The target was aldoketomutase from Eubacteriales: MLRFAHFNFNVLDLDRSLAFYRDALELSPVRTKEAGDGSFKLVYLGDGETGFELELTWLKDRTEPYDLGECEFHLAFVTDRYDELYRRHKEMGCVCFENPAMGIYFIEDPDGYWIEIVPAKE

The starting binder was a nanobody: EVQLVESGGGLVQPGGSLTLSCAASGFTFRRSVMAWYRQAPGKKRELVAAIMNPRYTSYMDSVKGRFTISRDNAKNSVYLQMNSLRAEDTAVYYCAREVSEYRGEDSWGQGTLVTVSS

Predicted complex (target, then binder):
């Protein structure tokens, strides 16, 4: 058996990122791992619908912003609550790109990771 | 510090073409969503076009098929190719870095004037 398990974002401020993913995407921690010496914390976020997890990695010794390279990657969410989420994300100020003709928009998290919001097909 | 410098504006006849350019500095250009806005006298500033990368671009309805936004990350530059210009396209055009309110404030250039007139 082989299946998707998780994708990782390294984050500078774990508490800020946890609040963002809770408020913007309704993601909840489903498991955590911490080094005994406090050198790292891992928090795995679940959507309550699938087994796939978003991993947030915090490293104690990392204090400078991560260089995300060319940002030729993004995470996408499909939702049947598109208009409601769009209003929420606009109120939060996290929307960074909109394309009404394609029927999608992007938000960015506190570290600048791009997340696409896609309406569910009926 | 963030700097955005527009150029390429001018007087053009209806049906003509212009290319606007914007030179950017003071931020990581390749990681930024870039946009062109315009403001005609007595009107609200409006989003004309935006680009994340060549796959993700957006346009206001009235310019679709006539305007093309592009970027050159090696030159830290964003462009607006404007074809089939109409009198209603007359405005000051502004280059902008789109930053969500969550991460900071938008940055704007000084603008470049485009006049479409006989």
């Amino acid at each position: 058996m082989l299946r998707f398990a998780h994708f990782n974002f390294n984050v500078l401020d774990l508490d800020r990122s946890l609040a963002f993913y809770r408020d913007a995407l309704e993601l909840s921690p489903v498991r955590t791992k911490e080094a005994g010496d406090g050198s790292f914390k891992l928090v795995y976020l679940g959507d309550g619908e699938t087994g796939f997890e978003l991993e947030l990695t915090w490293l104690k010794d990392r204090t400078e912003p991560y260089d995300l390279g060319e940002c030729e990657f993004h995470l996408a969410f499909v939702t049947d609550r598109y208009d409601e989420l769009y209003r929420r994300h606009k109120e939060m100020g996290c929307v960074c790109f909109e394309n009404p003709a394609m029927g999608i928009y992007f938000i960015e998290d506190p570290d600048g990771y791009w997340i696409e919001i896609v309406p569910a097909k009926e | 510090e963030v700097q955005l410098v527009e150029s390429g504006g001018g007087l053009v006849q209806p049906g003509g073409s212009l290319t606007l350019s914007c030179a950017a500095s003071g931020f990581t250009f390749r990681r930024s969503v870039m946009a062109w806005y315009r403001q005609a006298p007595g009107k609200k500033r409006e989003l004309v076009a935006a680009i994340m990368n060549p796959r993700y671009t957006s346009y206001m309805d009235s310019v679709k098929g006539r305007f093309t936004i592009s970027r050159d990350n090696a030159k830290n530059s964003v462009y607006l190719q404007m074809n089939s210009l109409r009198a209603e396209d007359t405005a000051v055009y502004y280059c902008a870095r789109e930053v969500s309110e969550y991460r900071g404030e938008d940055s704007w250039g000084q603008g470049t004037l485009v006049t479409v007139s006989s």

Every structure and every effect on binding described here was computed, not measured. Residues are numbered sequentially along each chain, not by an antibody scheme.

The site centred on strands bearing the target's aromatic Phe97, Phe106 and Trp114, covered by Met52 and Tyr56 of the binder's CDR2. On one flank, CDR1 met the target loop around Gly69. On the other, CDR3 lay against the target's Gly93, Cys94 and the stretch from Glu108 to Gly112.

The first step scored Met52→Leu in CDR2. Verdict: a predicted loss. Methionine had rested against the target's Phe97, Phe106 and Trp114, whereas the leucine variant could not be placed reliably. Both side chains are hydrophobic, and without a pose the cause remained unclear. The starting design stayed the running best.

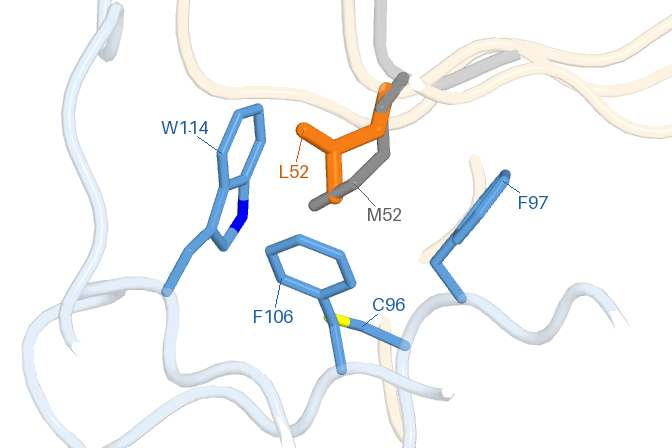
Met52→Leu beside target Phe97, Phe106 and Trp114, with the old side chain gray, the new one orange and target residues blue. The close-ups each come from a single predicted structure, whose polar contacts are dashed; the discussion ignores those that don't recur across predictions.

I'd call Ser100→Pro in CDR3 a predicted winner for binding, and it became the running best. Serine had touched the target's Cys94 and hydrogen-bonded to Glu108. Proline gave up the hydrogen bonds but packed against both residues and Cys96, while the binder's Tyr102 gained bonds to the backbone of target Glu108 and Asp109. Proline's ring restricts the backbone, so it may have held the loop in a shape that suited this surface.

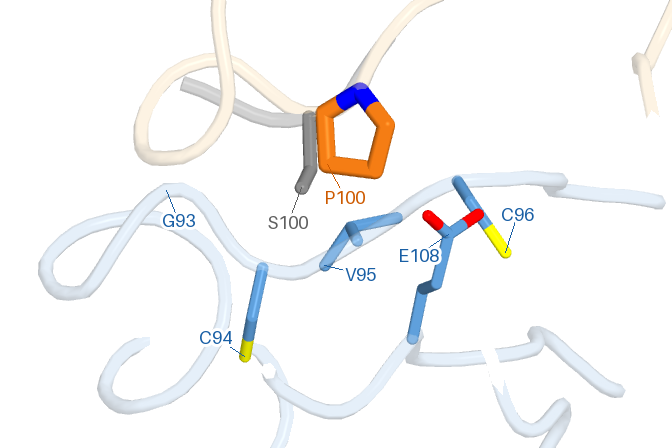
Ser100→Pro beside target Cys94, Cys96 and Glu108.

Consider Asn53→Arg in CDR2. Relative to the running best, predicted affinity was essentially unchanged. Asparagine had only grazed the target's Glu72. Arginine formed a salt bridge with it, leaned on Trp114, and hydrogen-bonded to His74 and the backbone of Cys71 and Phe73. However, binder Tyr56 lost touch with target Ile104, and binder Ser58 lost its bond to target Glu98, perhaps cancelling the benefit. The mutation was not kept.

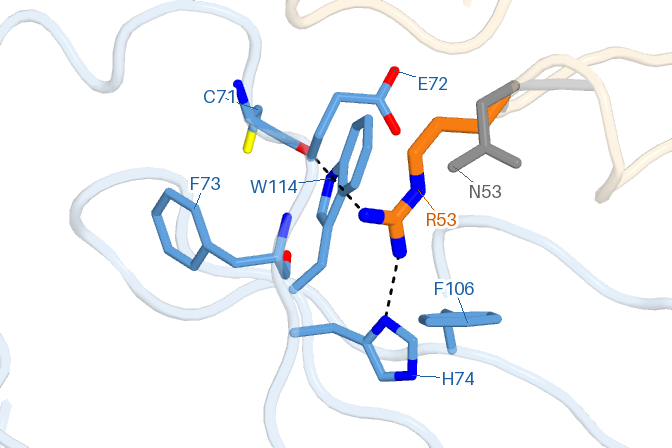
Asn53→Arg among target Cys71, Glu72, Phe73, His74 and Trp114.

The next step scored Arg30→Ile and Val33→Pro in CDR1 with Ile51→Pro in CDR2. Verdict: a large predicted loss, with no dependable pose. Isoleucine could not replace Arg30's salt bridge to the target's Asp67. The other residues had merely brushed the target around Phe97, but prolines there may have disturbed the nanobody's own fold.

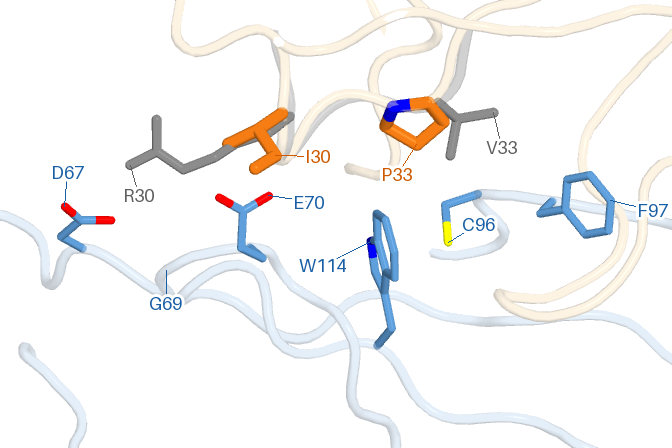
Arg30→Ile and Val33→Pro, overlaid on the earlier pose, near target Asp67, Glu70 and Phe97.

I'd call Arg30→His, Met52→Asn and Tyr56→Leu together a heavy loser for predicted binding. No convincing complex emerged. The binder's Met52 and Tyr56 had covered the target's Phe97 and Phe106, with the tyrosine also hydrogen-bonding to Glu116. A polar asparagine and a smaller leucine plausibly covered that patch poorly, though no single mutation could be blamed.

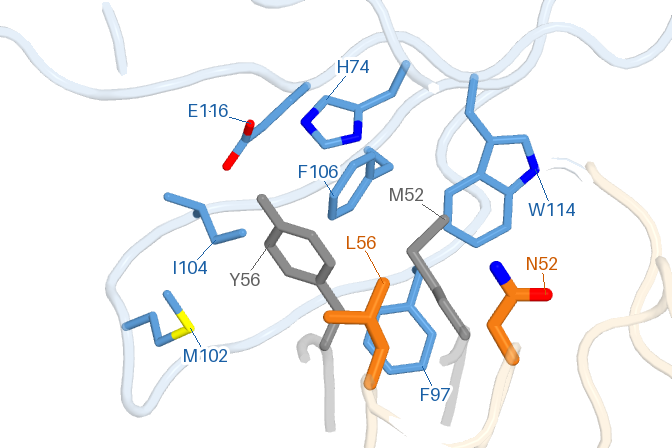
Tyr56→Leu and Met52→Asn facing target Phe97, Phe106, Trp114 and Glu116.

Consider Tyr102→Gly in CDR3. Predicted affinity fell far below that of the running best, and the binder's placement became uncertain. Tyrosine had lain against the target's Phe20, Gly93, Cys94 and Pro110 and bonded to the backbone of Glu108 and Asp109. Glycine removed the whole side chain and probably loosened the loop as well.

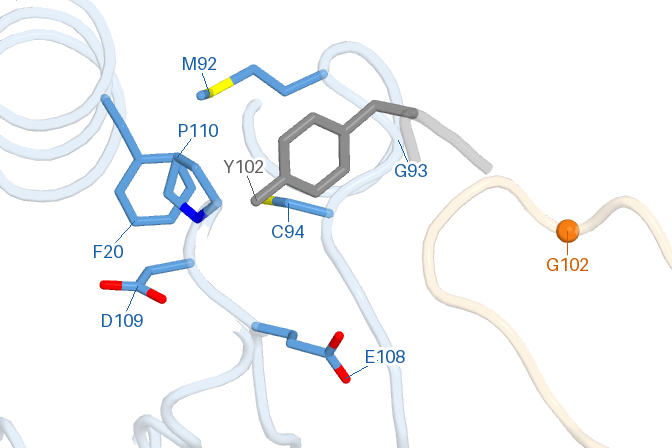
Tyr102→Gly, overlaid on the earlier pose, near target Phe20, Gly93, Cys94 and Pro110.

Met52→Pro in CDR2 was scored with Glu101→Ser and Arg103→Lys in CDR3. Verdict: a predicted loss. Proline still reached the target's Phe97 and Trp114 but not Phe106. Serine kept the backbone bond to target Gly93 without the packing, and lysine preserved the salt bridge to target Glu108. Elsewhere, binder Val33 gained contact with target Trp114, while binder Arg30 and Tyr56 let go of Gly69 and His74, respectively. Thinner packing overall may explain the result.

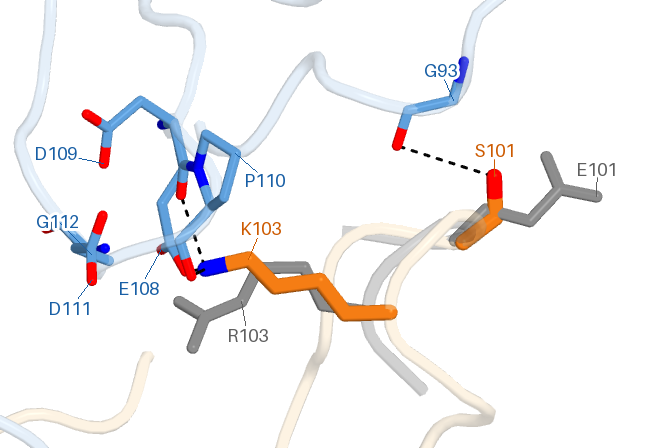
Arg103→Lys and Glu101→Ser beside target Gly93, Glu108 and Pro110.

I'd call Pro100→Gly a loser for predicted binding, by a wide margin. Proline had nestled against the target's Cys94, Cys96 and Glu108, and with glycine there was no trustworthy pose. Exchanging the most constrained residue for the most flexible supported the idea that CDR3 benefited from stiffness here, although lost packing could also have mattered.

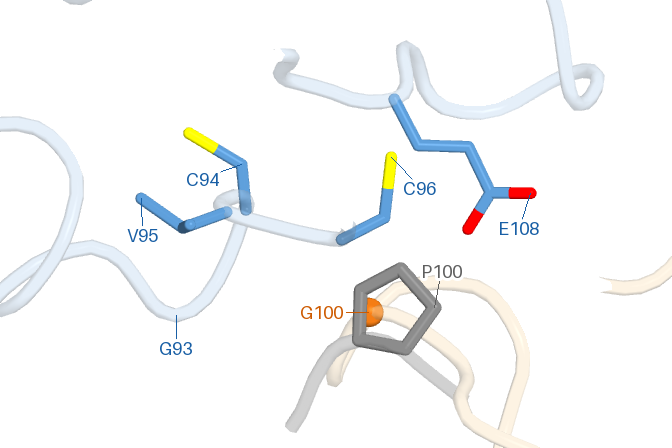
Pro100→Gly beside target Cys94, Cys96 and Glu108.

Consider Arg31→Phe in CDR1 with Pro100→Met and Tyr102→Asn in CDR3. Modelled affinity was sharply lowered, and the complex could not be defined with confidence. Arg31 had rested on the target's Leu68 and Cys71. Its share of the loss was unknown, since the step also removed the proline and tyrosine rings that met target Cys94.

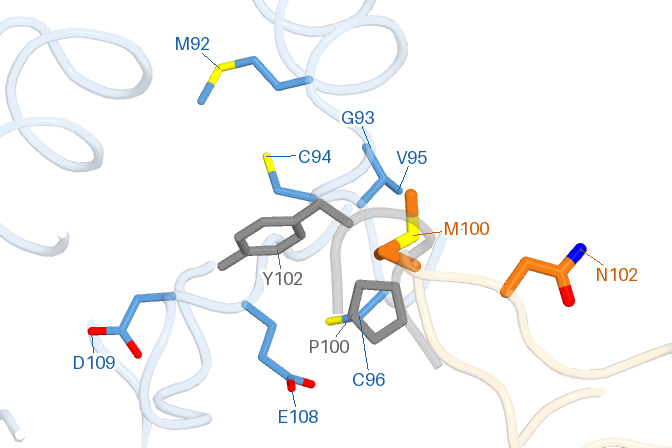
Tyr102→Asn and Pro100→Met, overlaid on the earlier pose, near target Gly93, Cys94 and Glu108.

Another step scored Tyr102→Ser alone. Verdict: a predicted loss. Serine kept the backbone bond to the target's Gly93 and bonded further to that residue, but no longer reached Phe20, Cys94, Glu108, Asp109 or Pro110. The binder's Glu101 also stopped packing against Gly93. Apparently a hydroxyl on a short side chain could not stand in for tyrosine's reach and surface.

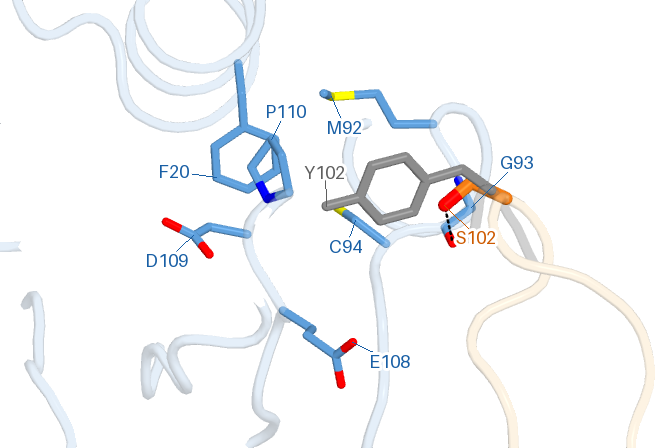
Tyr102→Ser among target Phe20, Gly93, Cys94 and Pro110.

I'd call Thr57→Asn in CDR2 neutral for predicted binding, and it was not carried forward. Both residues hydrogen-bonded to the target's Asn99 through their own backbone, which probably explains why exchanging these small polar side chains mattered little.

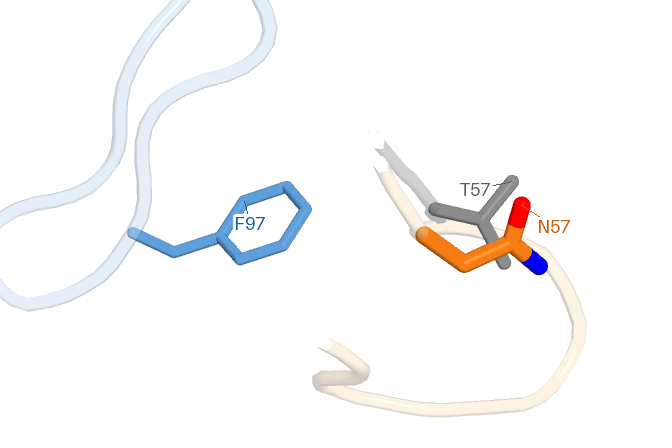
Thr57→Asn near target Phe97.

Consider Thr57→Gly and Ser58→Asp in CDR2 with Tyr102→Arg in CDR3. Expected affinity dropped steeply, and no reliable arrangement was found. Ser58 had touched the target's Phe97 and Asn99 and bonded to the backbone of Glu98, where a negative charge might be unwelcome. Losing Tyr102, already costly in single mutations, could also have accounted for the drop.

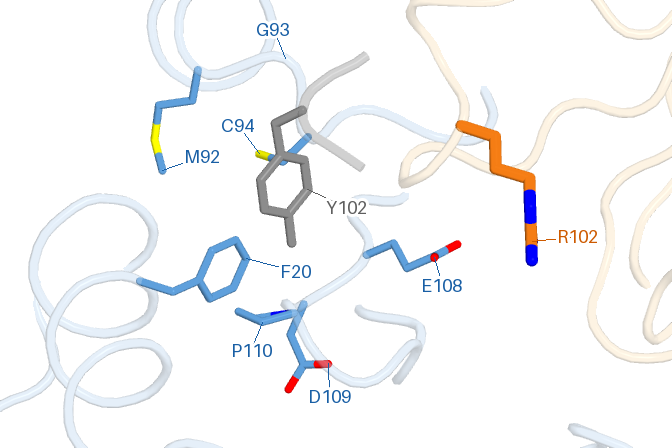
Tyr102→Arg, overlaid on the earlier pose, near target Phe20, Cys94 and Glu108.

Arg30→Ser, Thr57→Glu and Val99→Thr, one in each CDR, were scored together. Verdict: a predicted loss. Serine kept the bond to the backbone of target Gly69 but gave up packing there and the salt bridge to Asp67. Glutamate retained the backbone bond to target Asn99, and binder position 99 made no lasting contact either way. Binder Tyr102 slipped off target Pro110, while binder Arg103 gained a bond to target Asp109. These contacts singled out no cause.

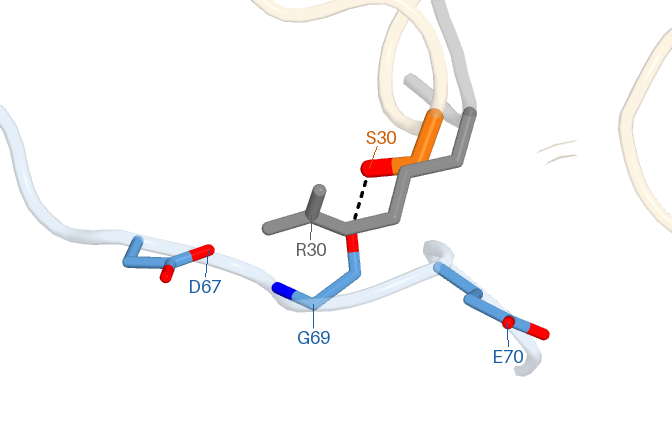
Arg30→Ser beside target Asp67, Gly69 and Glu70.

I'd call Met52→Pro and Thr57→Lys in CDR2, with Asp106→Asn in CDR3, a severe loser for predicted binding. The variant had no credible pose. The binder's Asp106 had not consistently touched the target, and Thr57 had bonded through its backbone. That made proline in place of methionine on the aromatic patch a reasonable suspect, but an unproven one.

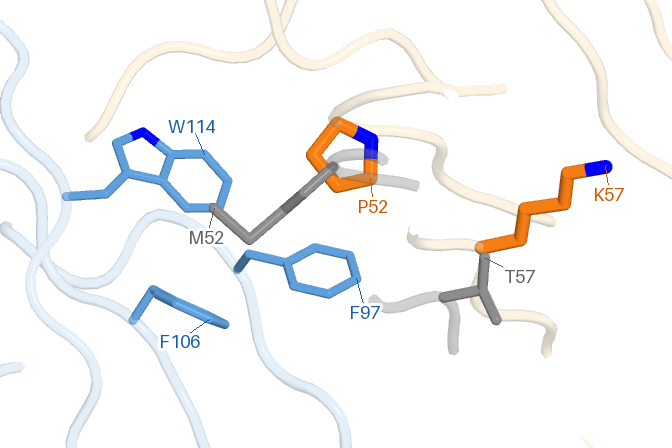
Met52→Pro and Thr57→Lys near target Phe97, Phe106 and Trp114.

Consider Met52→Ile on its own. Relative to the running best, predicted affinity was greatly lowered, and the pose was unresolved. Isoleucine is hydrophobic too, but it branches right beside the backbone. That shape may have kept it from settling among the target's Phe97, Phe106 and Trp114 as methionine had.

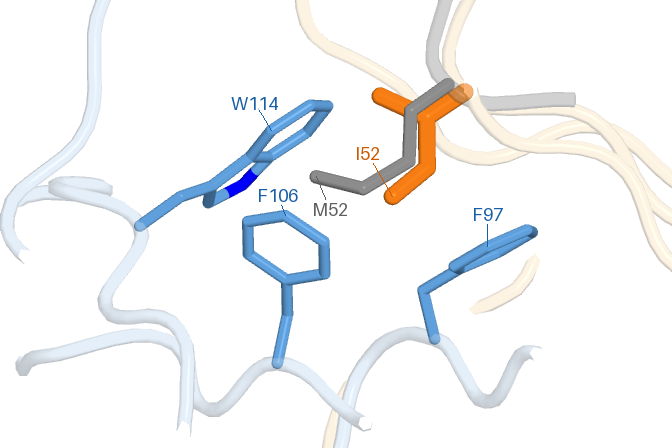
Met52→Ile facing target Phe97, Phe106 and Trp114.

The following step scored Ala50→Val in CDR2. Verdict: neutral for predicted binding. Alanine had only skimmed the target's Phe97 in the running best, and the larger valine packed against it. There seemed to be room for the extra bulk but little reward, so alanine stayed.

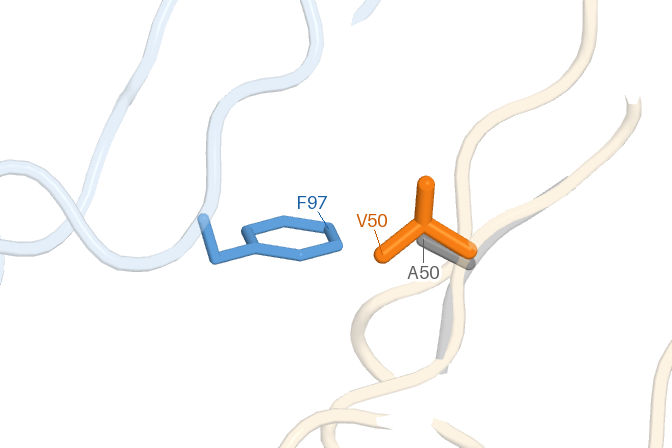
Ala50→Val beside target Phe97.

I'd call Arg30→Thr, Met52→Leu and Arg103→Lys together a predicted winner, and all three entered the running best. Threonine lost the salt bridge to the target's Asp67 but still bonded to the backbone of Gly69 and touched Glu70. Leucine covered target Phe97, Phe106 and Trp114 as methionine had. Lysine kept the salt bridge to target Glu108 and the contacts with Pro110, adding a bond to the backbone of Asp109. Binder Pro100 lost contact with target Cys96.

Leucine had fared worse alone in the first step, before Pro100 was present, so its effect apparently depended on the surrounding sequence or was outweighed here. The gain could be credited only to the combination.

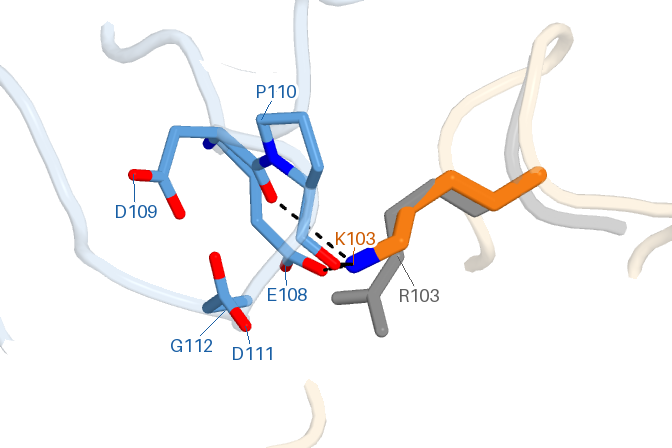
Arg103→Lys beside target Glu108, Asp109 and Pro110.

Consider Thr30→Arg, Leu52→Lys and Thr57→Pro. Predicted affinity fell far below that of the new running best, even though arginine restored the salt bridge to the target's Asp67. Lysine lost target Phe106 and brought a charge to a hydrophobic patch, while proline, which lacks a backbone NH, lost the bond to target Asn99. Either could have been costly. Binder Arg31 also parted from target Tyr66 and Cys71, and binder Tyr56 from target His74.

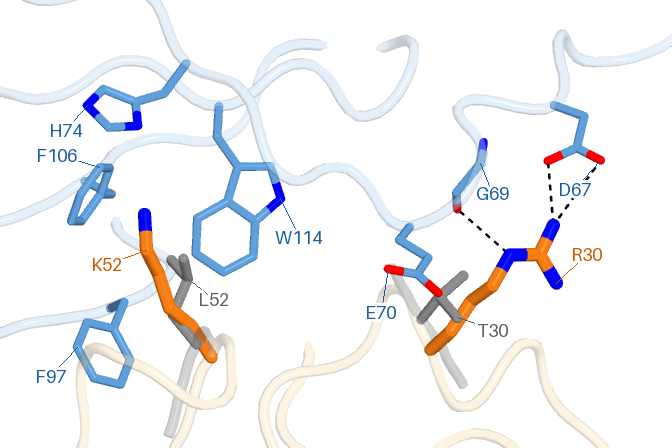
Leu52→Lys and Thr30→Arg with target Asp67, Gly69, Phe97, Phe106 and Trp114.

Thr57→Val was scored alone. Verdict: a predicted loss, so threonine stayed. The backbone bond to the target's Asn99 survived, and the contacts did not explain the result. Since asparagine had been tolerated, a polar side chain may have suited this position better than a hydrophobic one.

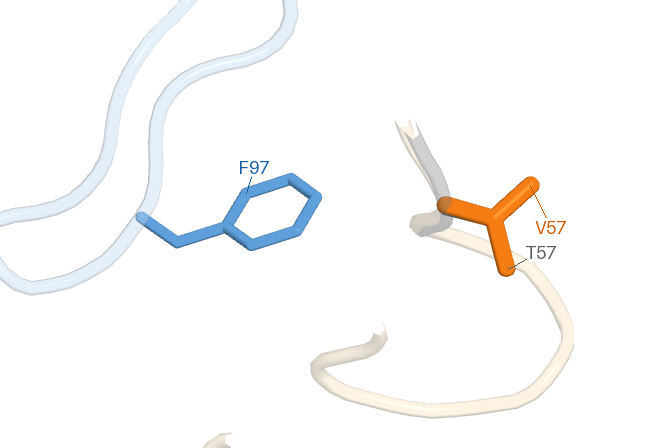
Thr57→Val near target Phe97.

The best design overall carried Arg30→Thr, Met52→Leu, Ser100→Pro and Arg103→Lys. It was predicted to bind far better than the start, with moderate confidence in the modelled interface.

Its sequence was: EVQLVESGGGLVQPGGSLTLSCAASGFTFTRSVMAWYRQAPGKKRELVAAILNPRYTSYMDSVKGRFTISRDNAKNSVYLQMNSLRAEDTAVYYCAREVPEYKGEDSWGQGTLVTVSS

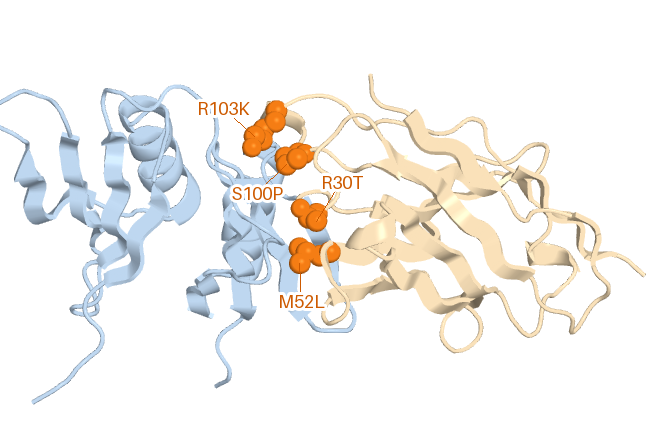
The whole final complex, with the target pale blue, the binder pale orange and side chains that differ from the start as orange spheres.

Against this target, the predictions favored hydrophobic cover for the patch around Phe97, Phe106 and Trp114. The binder supplied it with Tyr56, never mutated alone, and with methionine or, in the final combination, leucine at position 52. In CDR3 they favored a rigid proline at 100 and a large aromatic tyrosine at 102, with a positive residue at 103 paired with target Glu108. Binder position 57 did best with a small polar residue whose backbone could bond to target Asn99. In CDR1, Thr30 and Arg31 held the target loop around Gly69 without needing a salt bridge to Asp67.

The predictions argued against glycine at binder position 100, small residues at 102, isoleucine at 52 and valine at 57. Proline, asparagine or lysine at 52, and proline at 33, 51 or 57, appeared only in losing combinations and were therefore less certain liabilities. Extra contacts from binder positions 50 and 53 brought no predicted gain.